Changing a minibinder against an integron-associated effector binding protein

The target was an integron-associated effector binding protein from the Terrabacteria group.

Target sequence: MEFKINPYIGAGRVLLGMTPNEVQEALGAYPKKKFRKFKDDDFETDSYEWCYVYYKEPGICEAIEFHAPSSVTFNEQNLLGRPYAEVRDILKQYDDTLQFEESGLTSIRFGFGLYAPFAGDEPSEPVEGVIVFEKGYYD

Starting binder: GLSEEQKEVVEKLIKKAREAAEEGQSMLYYMKLLEDAKNTMVNEAGMSEEDTKKVMRELKIIGLEGRKNH

Co-folded model of the target and the binder:
Amino acid sequence: MEFKINPYIGAGRVLLGMTPNEVQEALGAYPKKKFRKFKDDDFETDSYEWCYVYYKEPGICEAIEFHAPSSVTFNEQNLLGRPYAEVRDILKQYDDTLQFEESGLTSIRFGFGLYAPFAGDEPSEPVEGVIVFEKGYYD
Amino acid sequence: GLSEEQKEVVEKLIKKAREAAEEGQSMLYYMKLLEDAKNTMVNEAGMSEEDTKKVMRELKIIGLEGRKNH
């Protein structure tokens, strides 16, 4: 299943603002399990084959974290599993305001971030996660 | 090498990382875990930069192996 990022709207069939039932319908699957990403979270995270789905008050999707094996793209560029430095350099062409961190980068302009735990030390290591998030998620 | 106190700190951090990896914790949780681990080793346990980097690499690998299994 391909997840094409639409900045601040969603990725593929899963949209920011969806309820858990709407996400289930969009993905055609039940979550494999539920967990809290932080123990004090008010809402459980749904774990699917392709992604984790995070919810906020009143029970709507605030962010989607994609992991392997999933196909998540921005502007026709695959993001997961590619060398971080390669994806980073491509993304610089579209966003000159990228925020760089030791474990990846964030594009506030386009509403997504990359998880690459070796980004600061070994940038040839692959992108391991992509989070698509709502406006104001990092405010 | 590490003192016995530093070894105990590292052992606890590795245990925490393995538990998080088995639970299938999100990248957001794991990023926070790595940041806290680095601060603990450097600022609380007084570990050298070289030793801290070695342990951080191990913690990162543990997390990635956990993601493969989920």

All structures and changes in binding described here were predicted by computer, and none was measured in the lab.

1. Carrying S to K at position 26 and L to V at position 28, the binder formed a weaker predicted interaction than the starting design, which remained the current lead. In the binder's loop, K26 traded serine's hydrogen bond to target Y54 for salt bridges to target D41 and E62. On helix 2, the shorter V28 left target K37 and F38 for Y137 and Y138. Several hydrogen bonds involving backbone also disappeared, perhaps outweighing the new contacts.

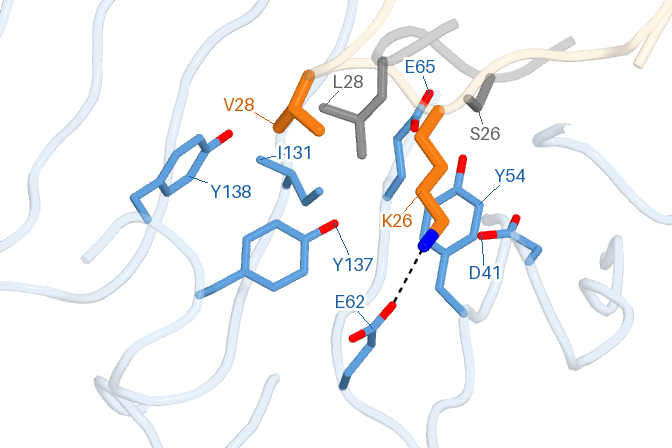
S to K at position 26 and L to V at position 28 near target D41, Y54, E62 and I131, with old side chains gray, new ones orange and target residues blue. These views use one predicted model apiece and draw its polar contacts as dashes; the text goes by what most predictions agree on, which may be fewer bonds.

2. Basically, M to Q at position 31 with L to Y at position 64 pushed predicted binding downward. Binder M31 had rested against target S103 and Y115, and L64, on helix 3, against target P117, F118 and E128. The variant could not be placed reliably, so its contacts offered no explanation.

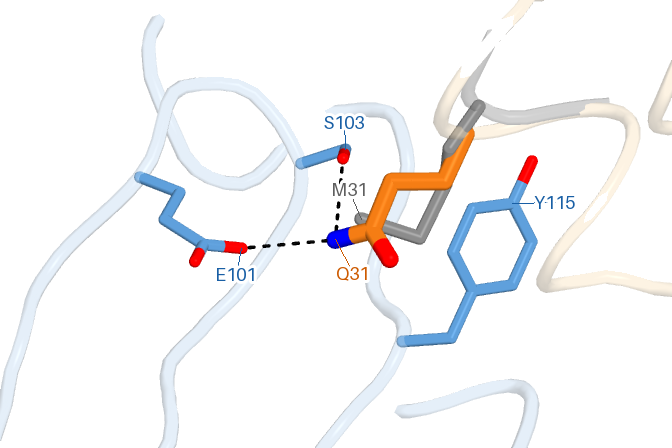
M to Q at position 31, with target E101, S103 and Y115.

3. The variant with M to F at position 27 and R to Y at position 67 was modelled as roughly equivalent to the current lead and was not kept. Binder F27 occupied methionine's site among target E65, Y115, G129 and I131, suggesting room for another hydrophobic shape. Position 67 lost its salt bridge to target E65, while binder K68 gained one to target E128, possibly in compensation.

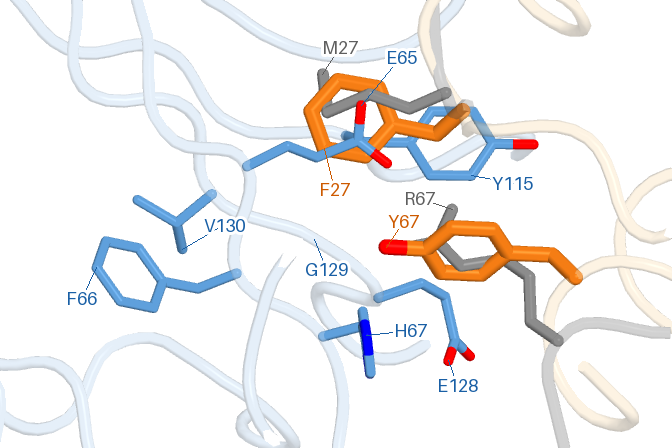
M to F at position 27 and R to Y at position 67, with target E65, Y115 and E128.

4. The predicted consequence of M to K at position 27 and Y to F at position 30 was greatly weakened binding. Binder Y30 had only grazed target Y115, whereas M27 lay against both target Y115 and I131. Putting a charge on that greasy surface was a plausible cause, though no dependable structure emerged.

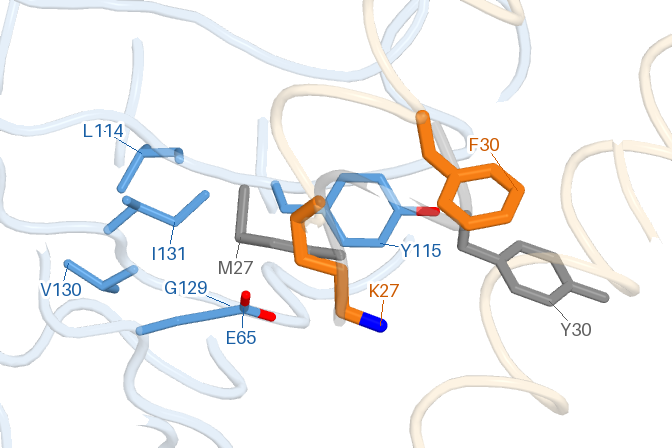
M to K at position 27 and Y to F at position 30, with target E65, Y115 and I131.

5. Checked in silico, R to I at position 57 with K to V at position 60 looked like a downgrade. The original helix 3 residues had both touched target F118 while forming salt bridges, R57 to target E122 and K60 to target D121. Short, uncharged replacements could not supply those bridges, but where this variant sat was uncertain.

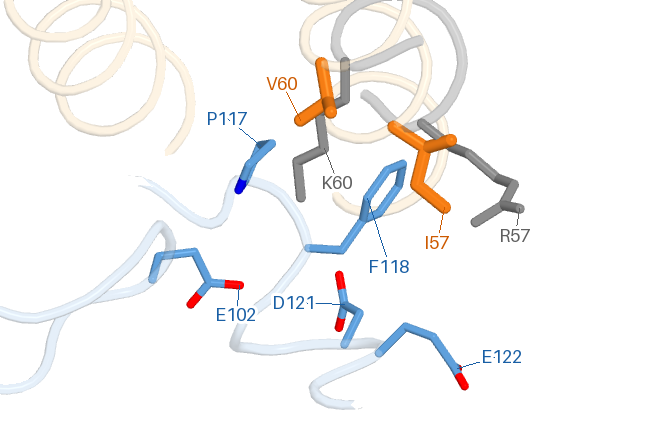
R to I at position 57 and K to V at position 60, with target F118, D121 and E122.

6. Carrying E to D at position 23 and M to K at position 27, the binder was predicted to interact far more weakly. Binder E23 had bonded to target K33 through backbone, which aspartate could in principle preserve. No trustworthy placement was found, but a second large loss involving K27 pointed toward the lysine.

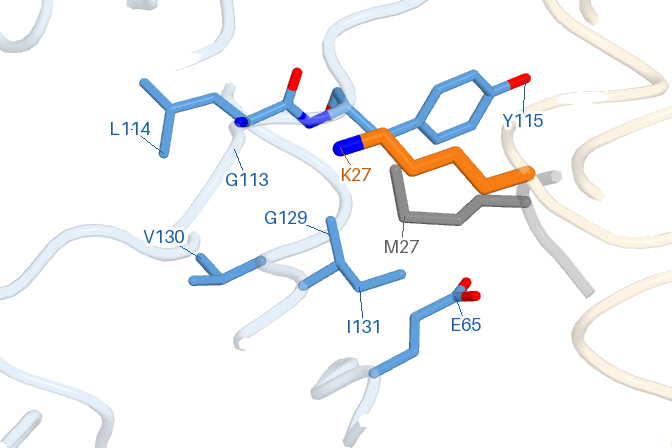
M to K at position 27, with target E65, Y115 and I131.

7. E to Q at position 22 moved predicted binding essentially nowhere and was set aside. On helix 1, binder E22 had only brushed target K33, and Q22 found no lasting partner, so this charge seemed to matter little.

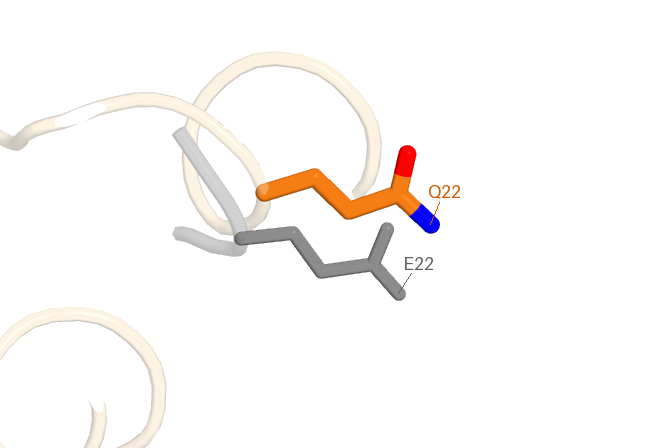
E to Q at position 22, with no target residue near enough to draw.

8. The variant with R to N at position 57 and R to F at position 67 behaved in the prediction much like the current lead, which stayed. The salt bridges to target E122 and E65 vanished, but binder F67 lay against target H67, Y115 and E128. As in step 3, binder K68 paired with target E128. Neither arginine appeared indispensable here.

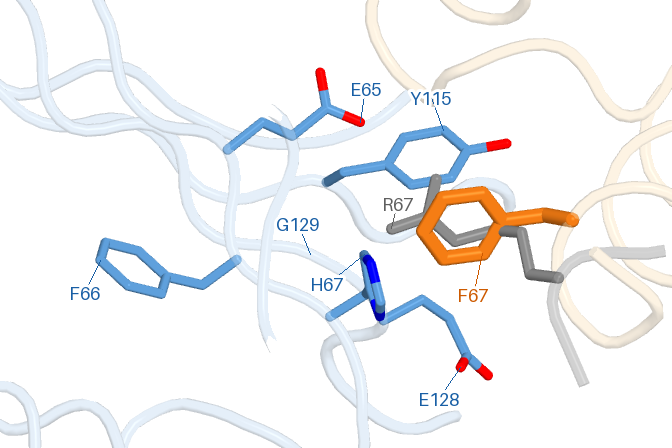
R to F at position 67, with target E65, H67, Y115 and E128.

9. The consequence of S to D at position 26 and L to Y at position 64 was strengthened predicted binding, and this became the current lead. The binder shifted, with D26 forming a salt bridge to target K37 and a hydrogen bond to target Y137. Binder Y64 kept leucine's neighbours and added a hydrogen bond to target E128, while binder Q25 engaged target K37 and F38. Y64 had also appeared in the step 2 loss, so tyrosine did not guarantee a gain.

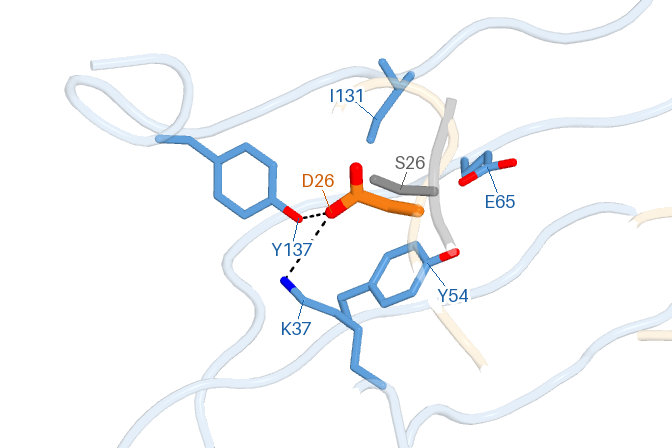
S to D at position 26, with the old binder laid onto the new pose beside target K37, Y54 and Y137.

10. Checked computationally, D to E at position 26 with I to D at position 61 looked like a severe downgrade. The complex could not be modelled with confidence. The longer glutamate may have fitted poorly by target K37 and Y137, or a charge may have been unwelcome where binder I61 had touched target F118.

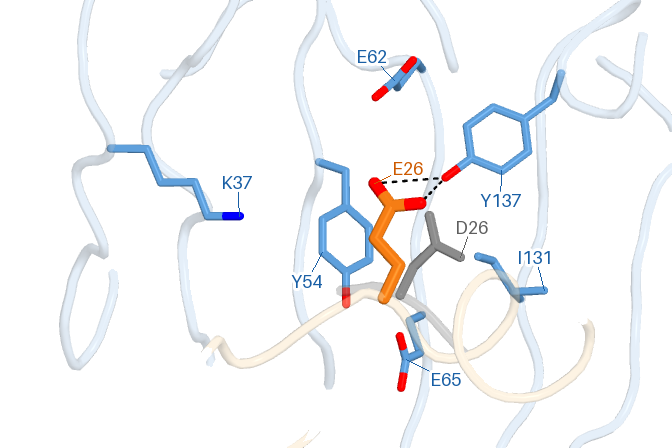
D to E at position 26, with target K37, Y54 and Y137.

11. Carrying only M to I at position 27, the binder formed a stronger predicted interaction and became the current lead. I27 kept the backbone hydrogen bond to target E65 and still nestled against target Y115 and G129 to I131, but no longer reached target G113 or L114. The contacts did not explain the gain; perhaps the stiffer, branched side chain lost less freedom on binding.

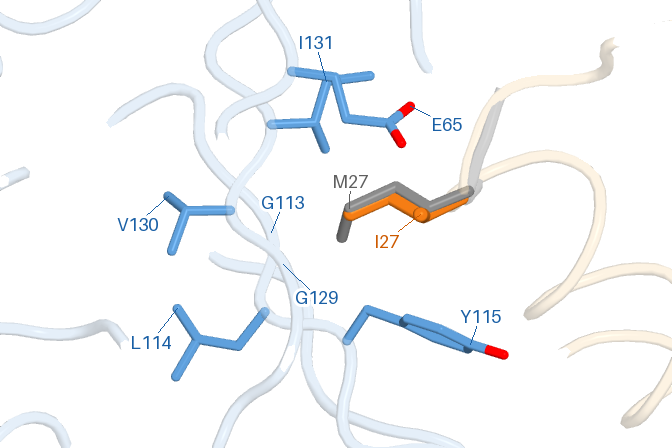
M to I at position 27, with target E65, Y115, V130 and I131.

12. Basically, D to E at position 51 left predicted binding where it was, and it was not carried forward. Neither acid made steady contact with the target from this part of helix 3.

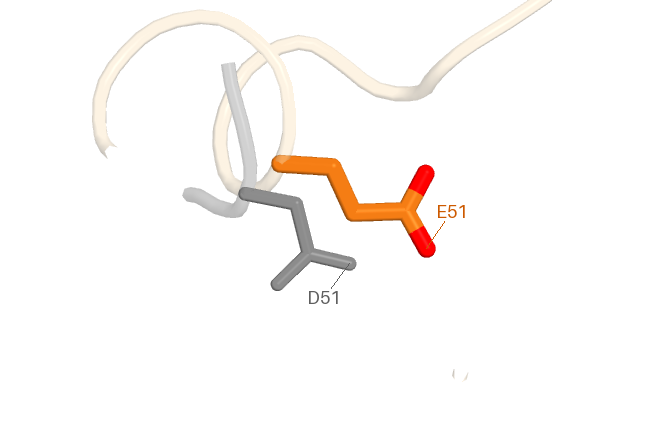
D to E at position 51, with no target residue near enough to draw.

13. The variant with Y to H at position 30 and H to L at position 70 was modelled as an improved binder and became the current lead. Neither residue at position 30 held a steady target contact. Binder H70 had touched target Y52, while L70 also reached target F35 and made a backbone hydrogen bond to target K33. Leucine against aromatic rings was the likelier explanation, though the changes were not separated.

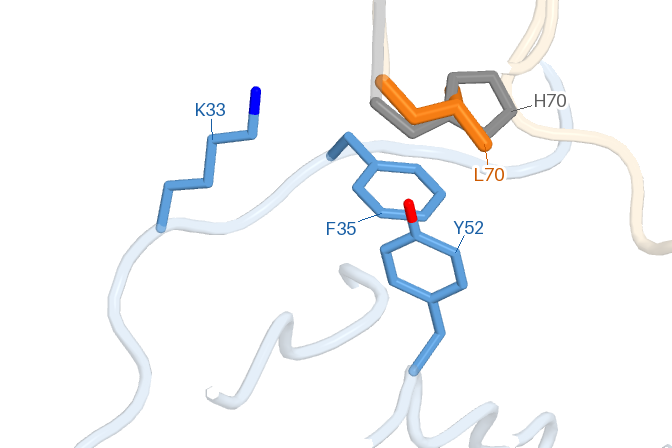
H to L at position 70, with target K33, F35 and Y52.

14. The computed consequence of L to Y at position 34 and M to H at position 56 was weakened binding. Binder Y34 gained a hydrogen bond to target Y115, and H56 stayed against target E102, as methionine had. Binder R57, however, lost its salt bridge to target E122. With other contacts gained too, no clear cause emerged.

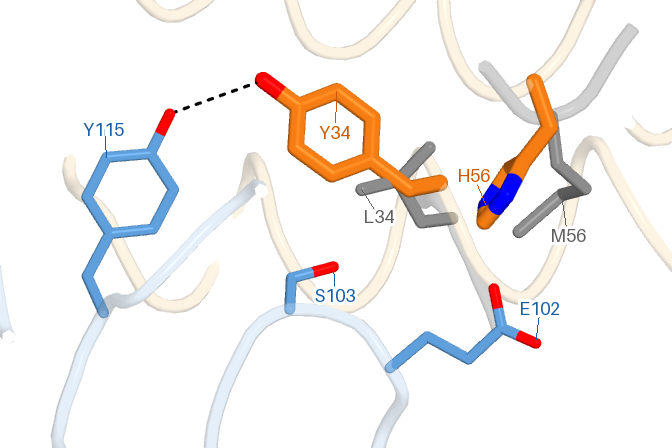
L to Y at position 34 and M to H at position 56, with target E102, S103 and Y115.

15. Checked in silico, Q to K at position 25 with K to L at position 60 looked like a large downgrade. Binder K25 lost glutamine's hydrogen bond to the target K37 backbone and its contact with target F38. Binder L60 still touched target F118 but could not replace lysine's salt bridges to target E102 and D121. Either loss could have mattered.

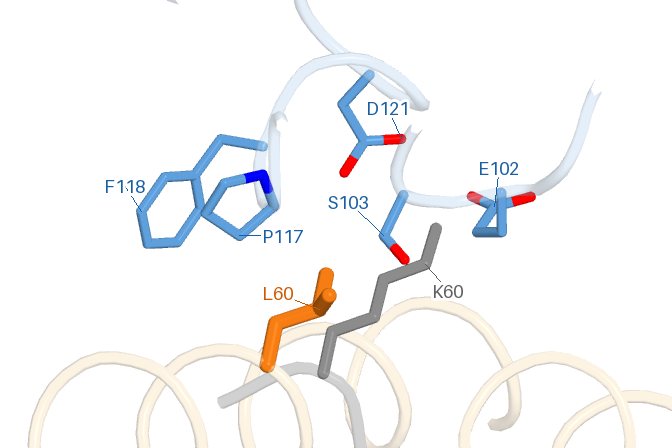
K to L at position 60, with target E102, F118 and D121.

16. Carrying I to Y at position 61 and L to A at position 70, the binder formed a far weaker predicted interaction. Binder Y61 still met target F118. Binder A70 kept the backbone bond to target K33 but fell short of target F35 and Y52. This supported a role for leucine's bulk, although tyrosine may also have fitted badly.

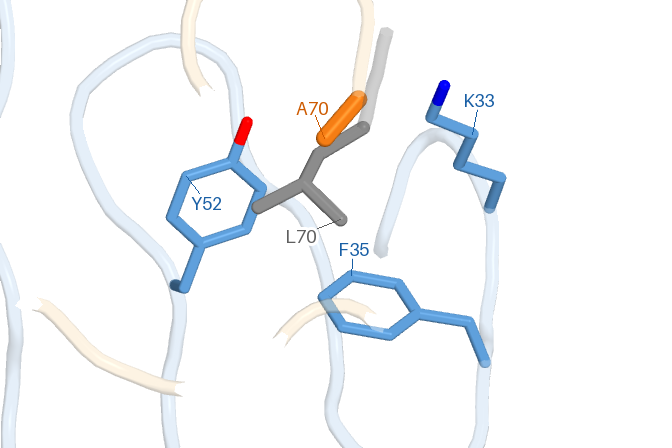
L to A at position 70, with target K33, F35 and Y52.

17. Together, E to R at position 23 and D to Q at position 26 pushed predicted binding sharply downward. Binder Q26 retained the hydrogen bond to target Y137 but lost the salt bridge to target K37, and binder R23 settled against that lysine. Removing two acids and adding a positive charge there probably spoiled the charge match.

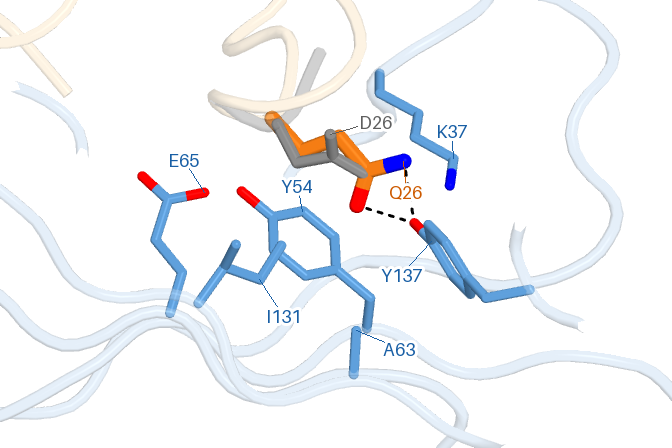
D to Q at position 26, with target K37, Y54 and Y137.

18. The variant with D to M at position 26 and R to Y at position 57 behaved as a compromised binder in the prediction. Binder M26 kept aspartate's neighbours without its polar bonds to target K37 and Y137. Binder Y57 stayed on target F118 but lost the bridge to target E122. Surface contact apparently did not make up for these losses.

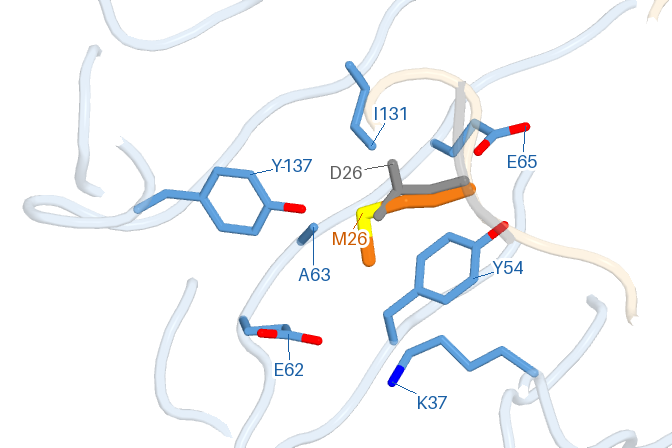
D to M at position 26, with target K37, Y54 and Y137.

The best design came from step 13 and was predicted to bind far better than the start, with a confidently modelled interface. It carried D26, I27, H30, Y64 and L70.

Final binder: GLSEEQKEVVEKLIKKAREAAEEGQDILYHMKLLEDAKNTMVNEAGMSEEDTKKVMRELKIIGYEGRKNL

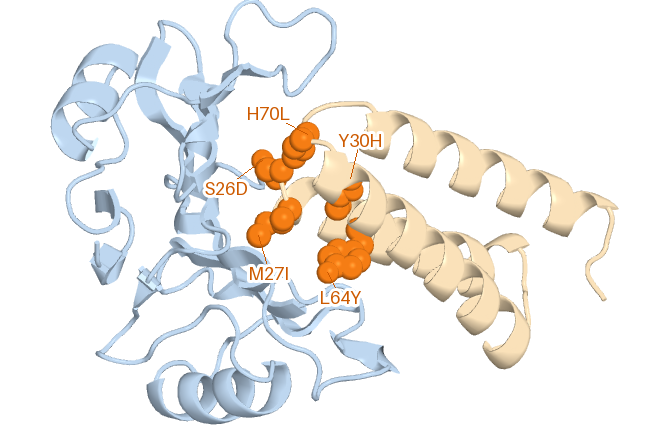
The whole final complex, with the target pale blue, the binder pale orange and side chains that differ from the start as orange spheres.

The predictions favored a hydrophobic residue at binder position 27, best of all isoleucine, against target Y115 and I131, with binder L28 and M31 extending that patch. They also favored aspartate at position 26 facing target K37 and Y137, glutamine at 25 by target K37 and F38, and leucine at 70 against target F35 and Y52. On helix 3, the preferred set was lysine at 60 for target E102 and D121, isoleucine at 61 on target F118, and tyrosine at 64 bonding to target E128. The binder's arginines at 57 and 67 formed salt bridges but seemed more replaceable.

The predictions argued against a charge at position 27 or 61, replacing D26 or K60, and shrinking L70. Of these preferences, only isoleucine at 27 was tested alone, and the rest were inferred from paired changes.